Designing a nanobody against UDP-N-acetylglucosamine 2-epimerase

The target, UDP-N-acetylglucosamine 2-epimerase from Campylobacterales: MKVCVITGTRAEYGLLYWLIKEFQNDDFFQVQIIATGMHLSPEFGLTYKEIEKEFKINKKIEILLSSDTPVGISKSMGLAQISFAEAYEELKPDLILVLGYRYEIFSAVSSAMICRIPVAHLHGGEATQGLIDEAIRHALT

The starting nanobody, numbered sequentially along its chain: DVQLQASGGGSVQAGGSLRLSCVASQNISSMIVVGWYRQVPGSQRERVALIAGDRIDYAGSVEGRFTISRDNAKNSIYLQMNNLKPEDSAVYYCRAWKFGSYWGQGTQVTVSS

Predicted structure:
């Protein structure tokens, strides 16, 4: 079963880390990772490199982070939606896994809905509690 | 931390039925994947049935005989096991996925010929 994890920020990756590890440790799942958003920005430190320390990135989707105007954001969402549609056709995931509400995540979900791919949407508050619980569990083992 | 409590195991003759239950400490509607695994002593745990998004997957050995379901209102995952065979004898574990993967304590199923 192909599970495609989409992450746009270092904070999102930090919250998804143990979930990715648990999927990777089960041979029923094939983990796919799409890095986008701030992960690919030199201005934010190219944080996709932290992912590559432990995991393969299957697709890097660059978006325009040009401005915070409604037009600029709308253009970036449009490019993201095109790129996600093409990535999903190539990778053929069975499930999309996303966290949070950034505009690139909205584009990823929008493309998945059109492609009829199920989406598991995680929320930041629940993710923070889950991350603390996982860190404690691993520390005790 | 997600805690899972599995129950409903027991002894039954071949051709019989059992229903396993698993109650979660958190809302199961927020789980990405839920399901059942089983283990025979000396073997690795094997997948029995999973619910992942809107998909249900069964191991070939149980397809047509077992039915997985979930009840979000009761925070529960079920495995209806029909036409049981001696080969189905194992410890059955429920599993859930959220920000990690969590296992129940297991429930013993014994099918006599």
């Amino acid at each position: 079963m192909k599970v495609c994890v989409i992450t746009g920020t270092r904070a999102e990756y930090g919250l998804l880390y143990w979930l990715i590890k648990e999927f990777q440790n089960d041979d029923f799942f094939q983990v796919q990772i799409i890095a986008t958003g701030m992960h690919l920005s030199p201005e934010f430190g190219l944080t996709y490199k932290e992912i590559e320390k432990e995991f393969k990135i299957n697709k890097k989707i660059e978006i325009l982070l040009s401005s915070d105007t409604p037009v600029g954001i709308s253009k970036s969402m449009g490019l993201a939606q095109i790129s996600f549609a093409e990535a999903y056709e190539e990778l053929k995931p069975d499930l999309i896994l996303v966290l949070g509400y950034r505009y690139e995540i909205f584009s990823a979900v929008s493309s998945a809905m059109i492609c009829r791919i199920p989406v598991a949407h995680l929320h930041g508050g629940e993710a923070t509690q889950g991350l603390i619980d996982e860190a404690i569990r691993h520390a005790l083992t | 931390d997600v805690q899972l409590q599995a129950s409903g195991g027991g002894s039954v003759q071949a051709g019989g039925s059992l229903r396993l239950s698993c109650v979660a400490s958190q809302n199961i509607s927020s789980m990405i994947v839920v399901g059942w695994y089983r283990q025979v002593p000396g073997s690795q745990r094997e997948r029995v049935a999973l619910i992942a998004g809107d998909r249900i997957d069964y191991a070939g050995s149980v397809e047509g005989r077992f039915t997985i379901s979930r009840d979000n209102a009761k925070n529960s995952i079920y495995l209806q096991m029909n036409n049981l065979k001696p080969e189905d004898s194992a410890v059955y574990y429920c599993r859930a996925w959220k920000f990690g993967s969590y296992w129940g304590q297991g429930t013993q199923v014994t099918v006599s010929s």

Every structure and binding effect here is computed, not measured.

Step 1. Q: How is S101D predicted to affect the binder's recognition of the target?

A: Recognition suffers badly. In the starting design, our first reference, the binder's S101 in CDR3 rests against the target's helical E22. With aspartate there, no reliable complex emerges, probably because two negative charges are brought together.

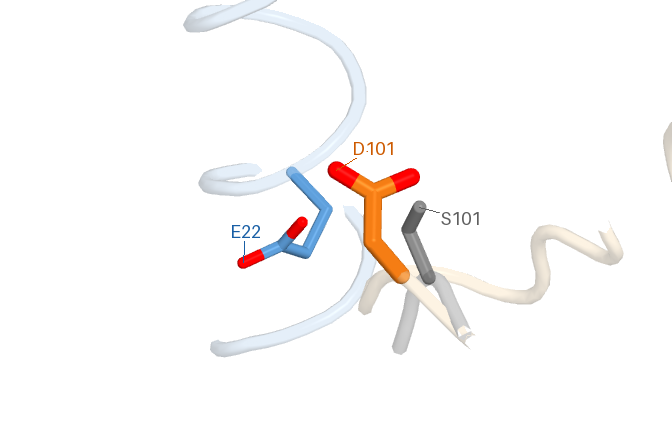
S101D beside target E22, overlaid on the earlier pose, with the old side chain gray, the new one orange and the target blue. These views use one predicted model apiece and draw its polar contacts as dashes; a bond that most other predictions lack is treated as absent in the text.

Step 2. Q: Good or bad for predicted binding: S101A?

A: Neither, so the reference stays. Alanine keeps the contact with the target's E22, suggesting that the serine hydroxyl is dispensable. Other contacts shift with no net cost, including the loss of a salt bridge between binder K98 and target E126.

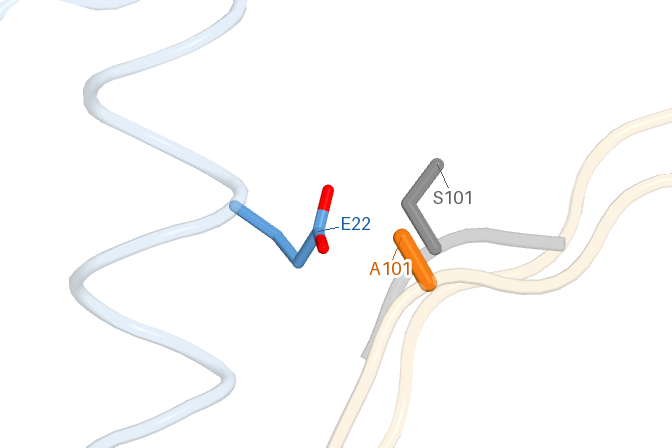
S101A next to target E22.

Step 3. Q: Is the I32V variant predicted to bind better than the reference, worse, or the same?

A: Better, and it becomes the reference. This CDR1 residue sits against the target's strand residues L97, A120 and L122. Valine keeps those contacts and trades target L19 for F23, while binder L50 gains target F29. Being one carbon smaller, it may settle more comfortably into this hydrophobic patch.

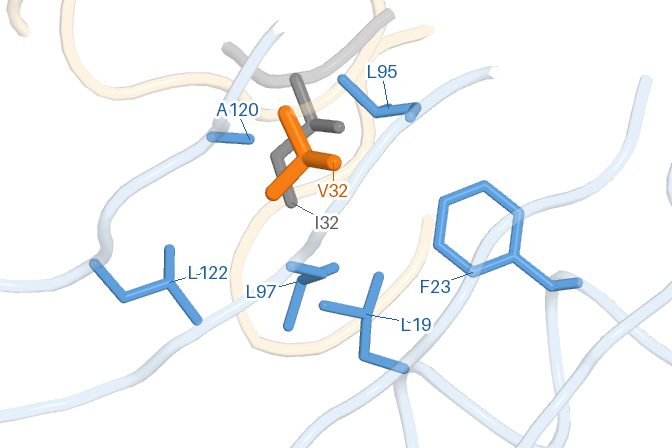
I32V among target L19, F23, L97, A120 and L122.

Step 4. Q: What do V33S and L50V together do to predicted recognition?

A: It suffers greatly, and no dependable binding mode remains. In the reference, V33 in CDR1 touches the target's F23 and F29, and L50 in CDR2 touches its F28 and F29. A polar serine and a shorter valine plausibly leave these rings poorly covered, though we cannot apportion the blame.

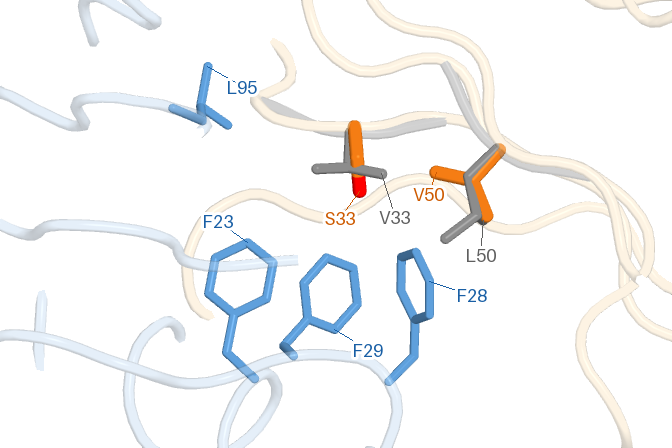
V33S and L50V on the earlier pose, near target F23, F28 and F29.

Step 5. Q: Is R95N good or bad for modelled binding?

A: Very bad. The binder's R95, in CDR3, forms salt bridges with the target's E22 and D26. Asparagine is neutral and much shorter, and the variant cannot be placed with confidence. The arginine's charge and reach probably anchor the binder here.

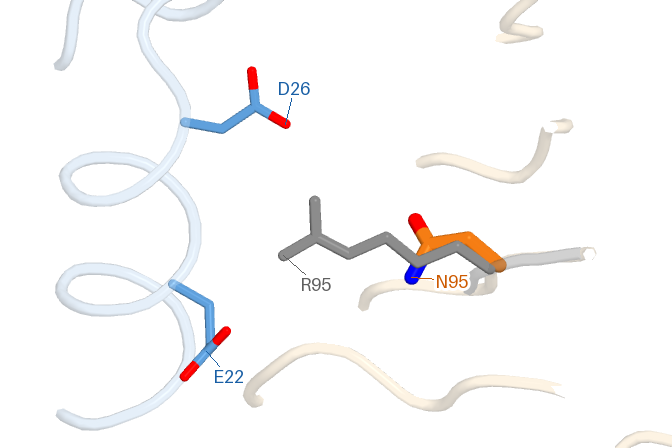
R95N on the earlier pose, facing target E22 and D26.

Step 6. Q: With R55S and F99G, should we expect better, worse or unchanged binding?

A: Far worse, with no trustworthy pose. In the reference, R55 in CDR2 makes a salt bridge with the target's D94, while F99 in CDR3 lies against its L15, L99 and L122. The substitutions remove both a charge and an aromatic ring, so this step alone cannot say which matters.

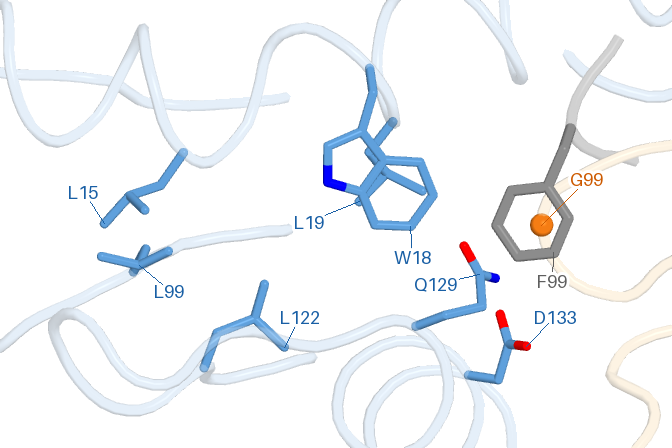
F99G with target L15, W18, L19, L99 and L122.

Step 7. Q: How does F99L change predicted recognition?

A: Recognition suffers. Where phenylalanine sits firmly against the target's L15, L99 and L122, leucine only grazes them, along with W18 and L19. Hydrophobic character alone seems insufficient: the site appears to need the ring's broad surface.

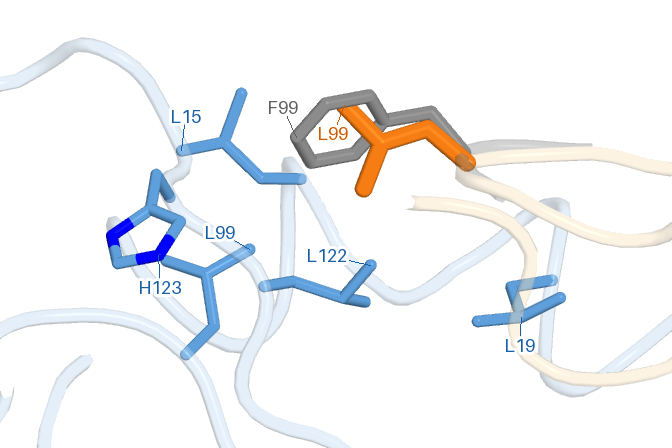
F99L among target L15, L19, L99 and L122.

Step 8. Q: Good or bad for computed binding: F99G on its own?

A: Very bad, with no convincing complex. Glycine offers the target's L15, L99 and L122 no side chain and may loosen CDR3. The series at this binder position thus runs phenylalanine, leucine, glycine, from best to worst. F99G would suffice to explain step 6, leaving the effect of R55S unknown.

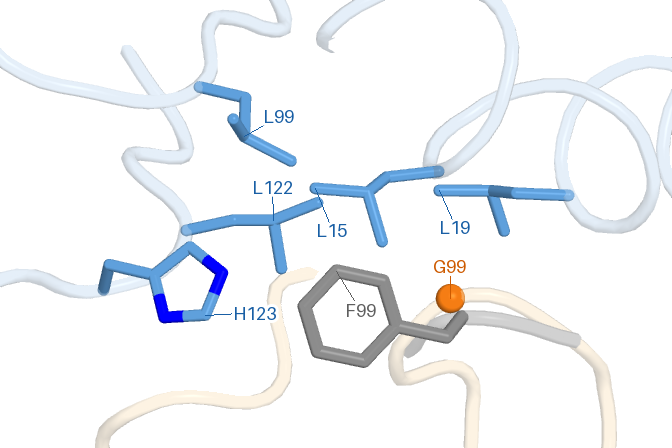
F99G on the earlier pose, beside target L15, L19, L99 and L122.

Step 9. Q: Does G53Q make predicted binding better, worse or no different?

A: Far better, and we carry it forward. The binder's G53 in CDR2 only brushes the target's L95 and P118. Glutamine makes full contact with both and extends along the strand to V119 and A120. It probably fills space that glycine leaves empty.

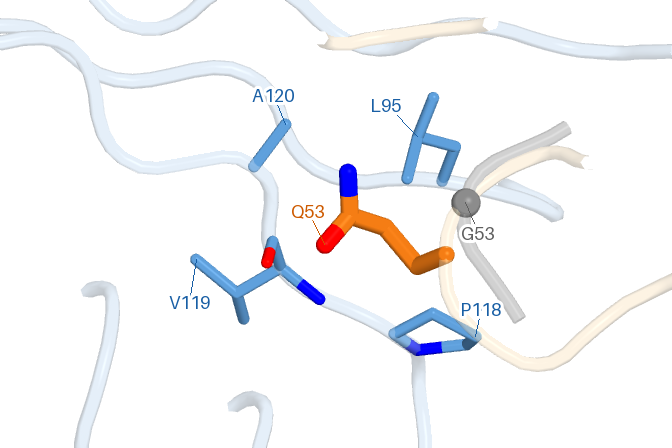
G53Q against target L95, P118, V119 and A120.

Step 10. Q: What effect is Y102K expected to have on recognition?

A: Recognition suffers, so Y102 stays. This CDR3 tyrosine skims the target's G130 and E134, while lysine skims D133 and R137. No salt bridge forms, and a new hydrogen bond from binder S101 to target E22 does not compensate. Such light contacts do not clearly explain the loss.

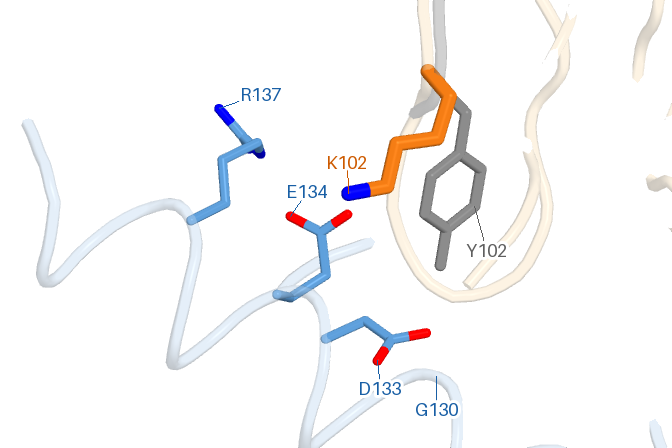
Y102K near target G130, D133, E134 and R137.

Step 11. Q: D57Y with W97F: good or bad for predicted binding?

A: Good, and both enter the reference. In CDR2, tyrosine keeps the aspartate's contact with target F28 and adds M1. In CDR3, phenylalanine keeps the tryptophan's contacts with target L19, F23 and F29 and adds E22. Either ring may fit its largely nonpolar surroundings better, but neither is tested alone. The gain comes even though binder Q53 loses target L95 and binder R55 loses its salt bridge to target D94.

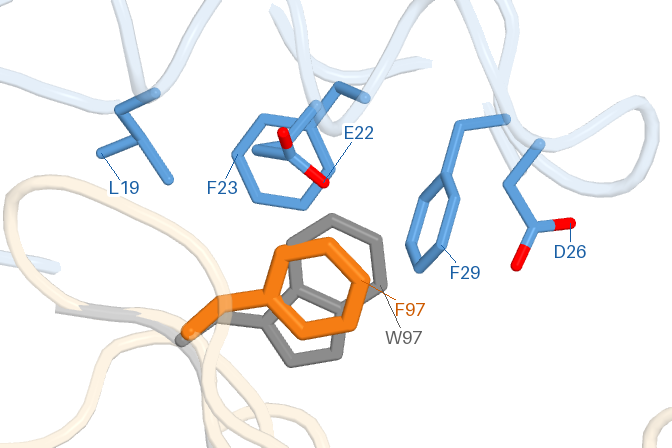
W97F among target L19, E22, F23, D26 and F29.

Step 12. Q: Is R55Y predicted to be better than the reference, worse, or the same?

A: Worse, so R55 stays. The arginine now lies against the target's P118, whereas tyrosine turns to M1 and F28. Binder Y57 loses target M1 and binder L50 loses target F29, which suggests that the new ring competes with its neighbours. New salt bridges from the binder's framework R47 to target D26 and D27 do not make up the difference.

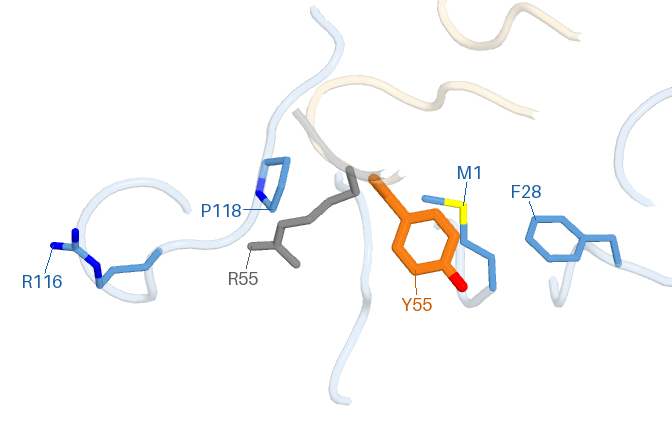
R55Y with target M1, F28, R116 and P118.

Step 13. Q: What happens to modelled recognition with F97E?

A: It suffers severely. Glutamate still reaches the target's L19, E22 and F23, but both it and binder L50 lose target F29. It also puts a negative charge close to target E22. Repulsion and the loss of a ring from a hydrophobic site probably act together.

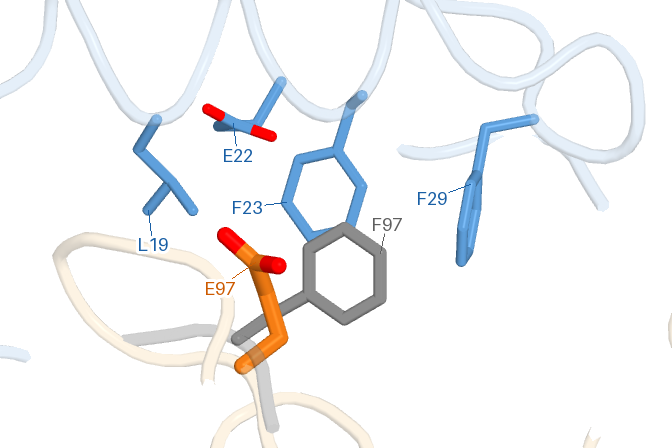
F97E among target L19, E22, F23 and F29.

Step 14. Q: Are F97Y and K98L together good or bad for predicted binding?

A: Bad, so neither is kept. Tyrosine retains the phenylalanine's contacts and adds a hydrogen bond to the target's D26. Leucine gives up the lysine's salt bridge with target E126 and hardly reaches L19 and L122, while binder L50 loses target F29. The missing bridge is a tempting explanation, but it also vanishes in step 2 at no net cost, so the cause remains open.

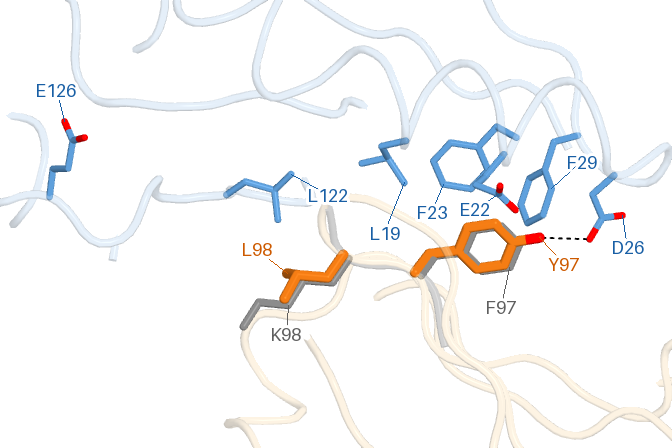
F97Y and K98L with target L19, E22, F23, D26, F29, L122 and E126.

Step 15. Q: Is the variant with V32F and Q53F expected to bind better, worse or the same?

A: Far worse. Binder F32 keeps the target's L122 and gains L19, but loses F23, L97 and A120. Binder F53 keeps target A120 but leaves P118 and V119 for M1, F23, F29 and L95. The hydrogen bond from the binder's framework Y37 to target D26 also disappears, as do contacts made by binder V33 and L50. The added bulk seems to displace the binder, although either ring could be responsible.

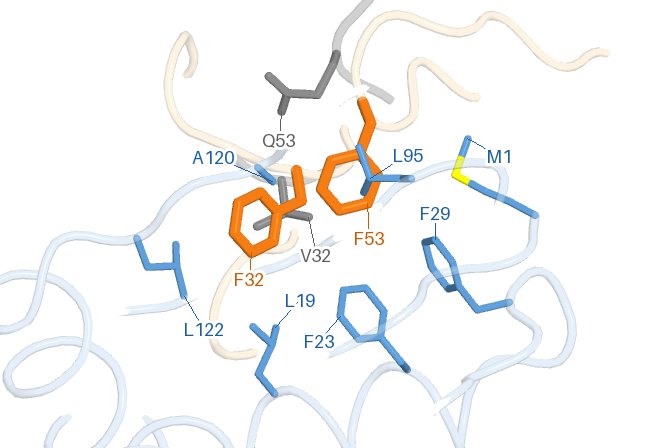
V32F and Q53F near target M1, L19, F23, F29, L95, A120 and L122, with the old binder overlaid on the new pose.

The best design overall comes from step 11. It carries I32V, G53Q, D57Y and W97F, and is predicted to bind far better than the start.

Its sequence is: DVQLQASGGGSVQAGGSLRLSCVASQNISSMVVVGWYRQVPGSQRERVALIAQDRIYYAGSVEGRFTISRDNAKNSIYLQMNNLKPEDSAVYYCRAFKFGSYWGQGTQVTVSS

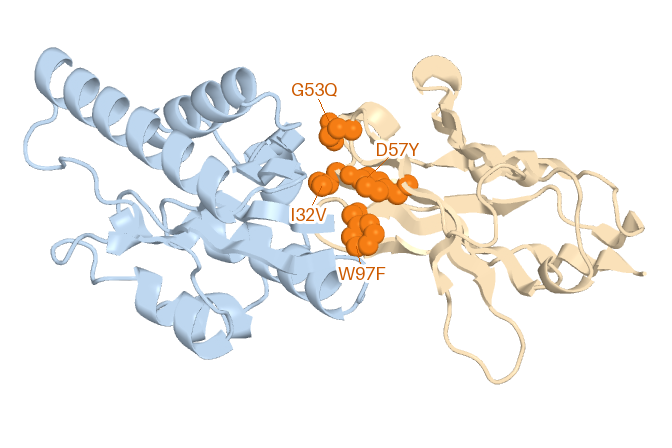
The final complex, with the target pale blue, the binder pale orange and the side chains that differ from the start as orange spheres.

What, then, does this target want? The predictions favor well-fitted coverage of its hydrophobic helix and strand surface. On the binder, that means a compact valine at 32, phenylalanine at 99 against target L99 and L122, and glutamine at 53 along target P118 to A120. They also favor F97 and Y57, judged as a pair, and keeping V33 and L50 over the target's phenylalanines.

The target's acidic E22 and D26 appear to call for arginine at binder position 95 and a small neutral residue at 101. Binder R55, K98 and Y102 are worth retaining, though the reasons are less certain. The predictions argue against acidic side chains at 97 or 101, shrinking F99, placing tyrosine at 55, and crowding 32 and 53 with rings together.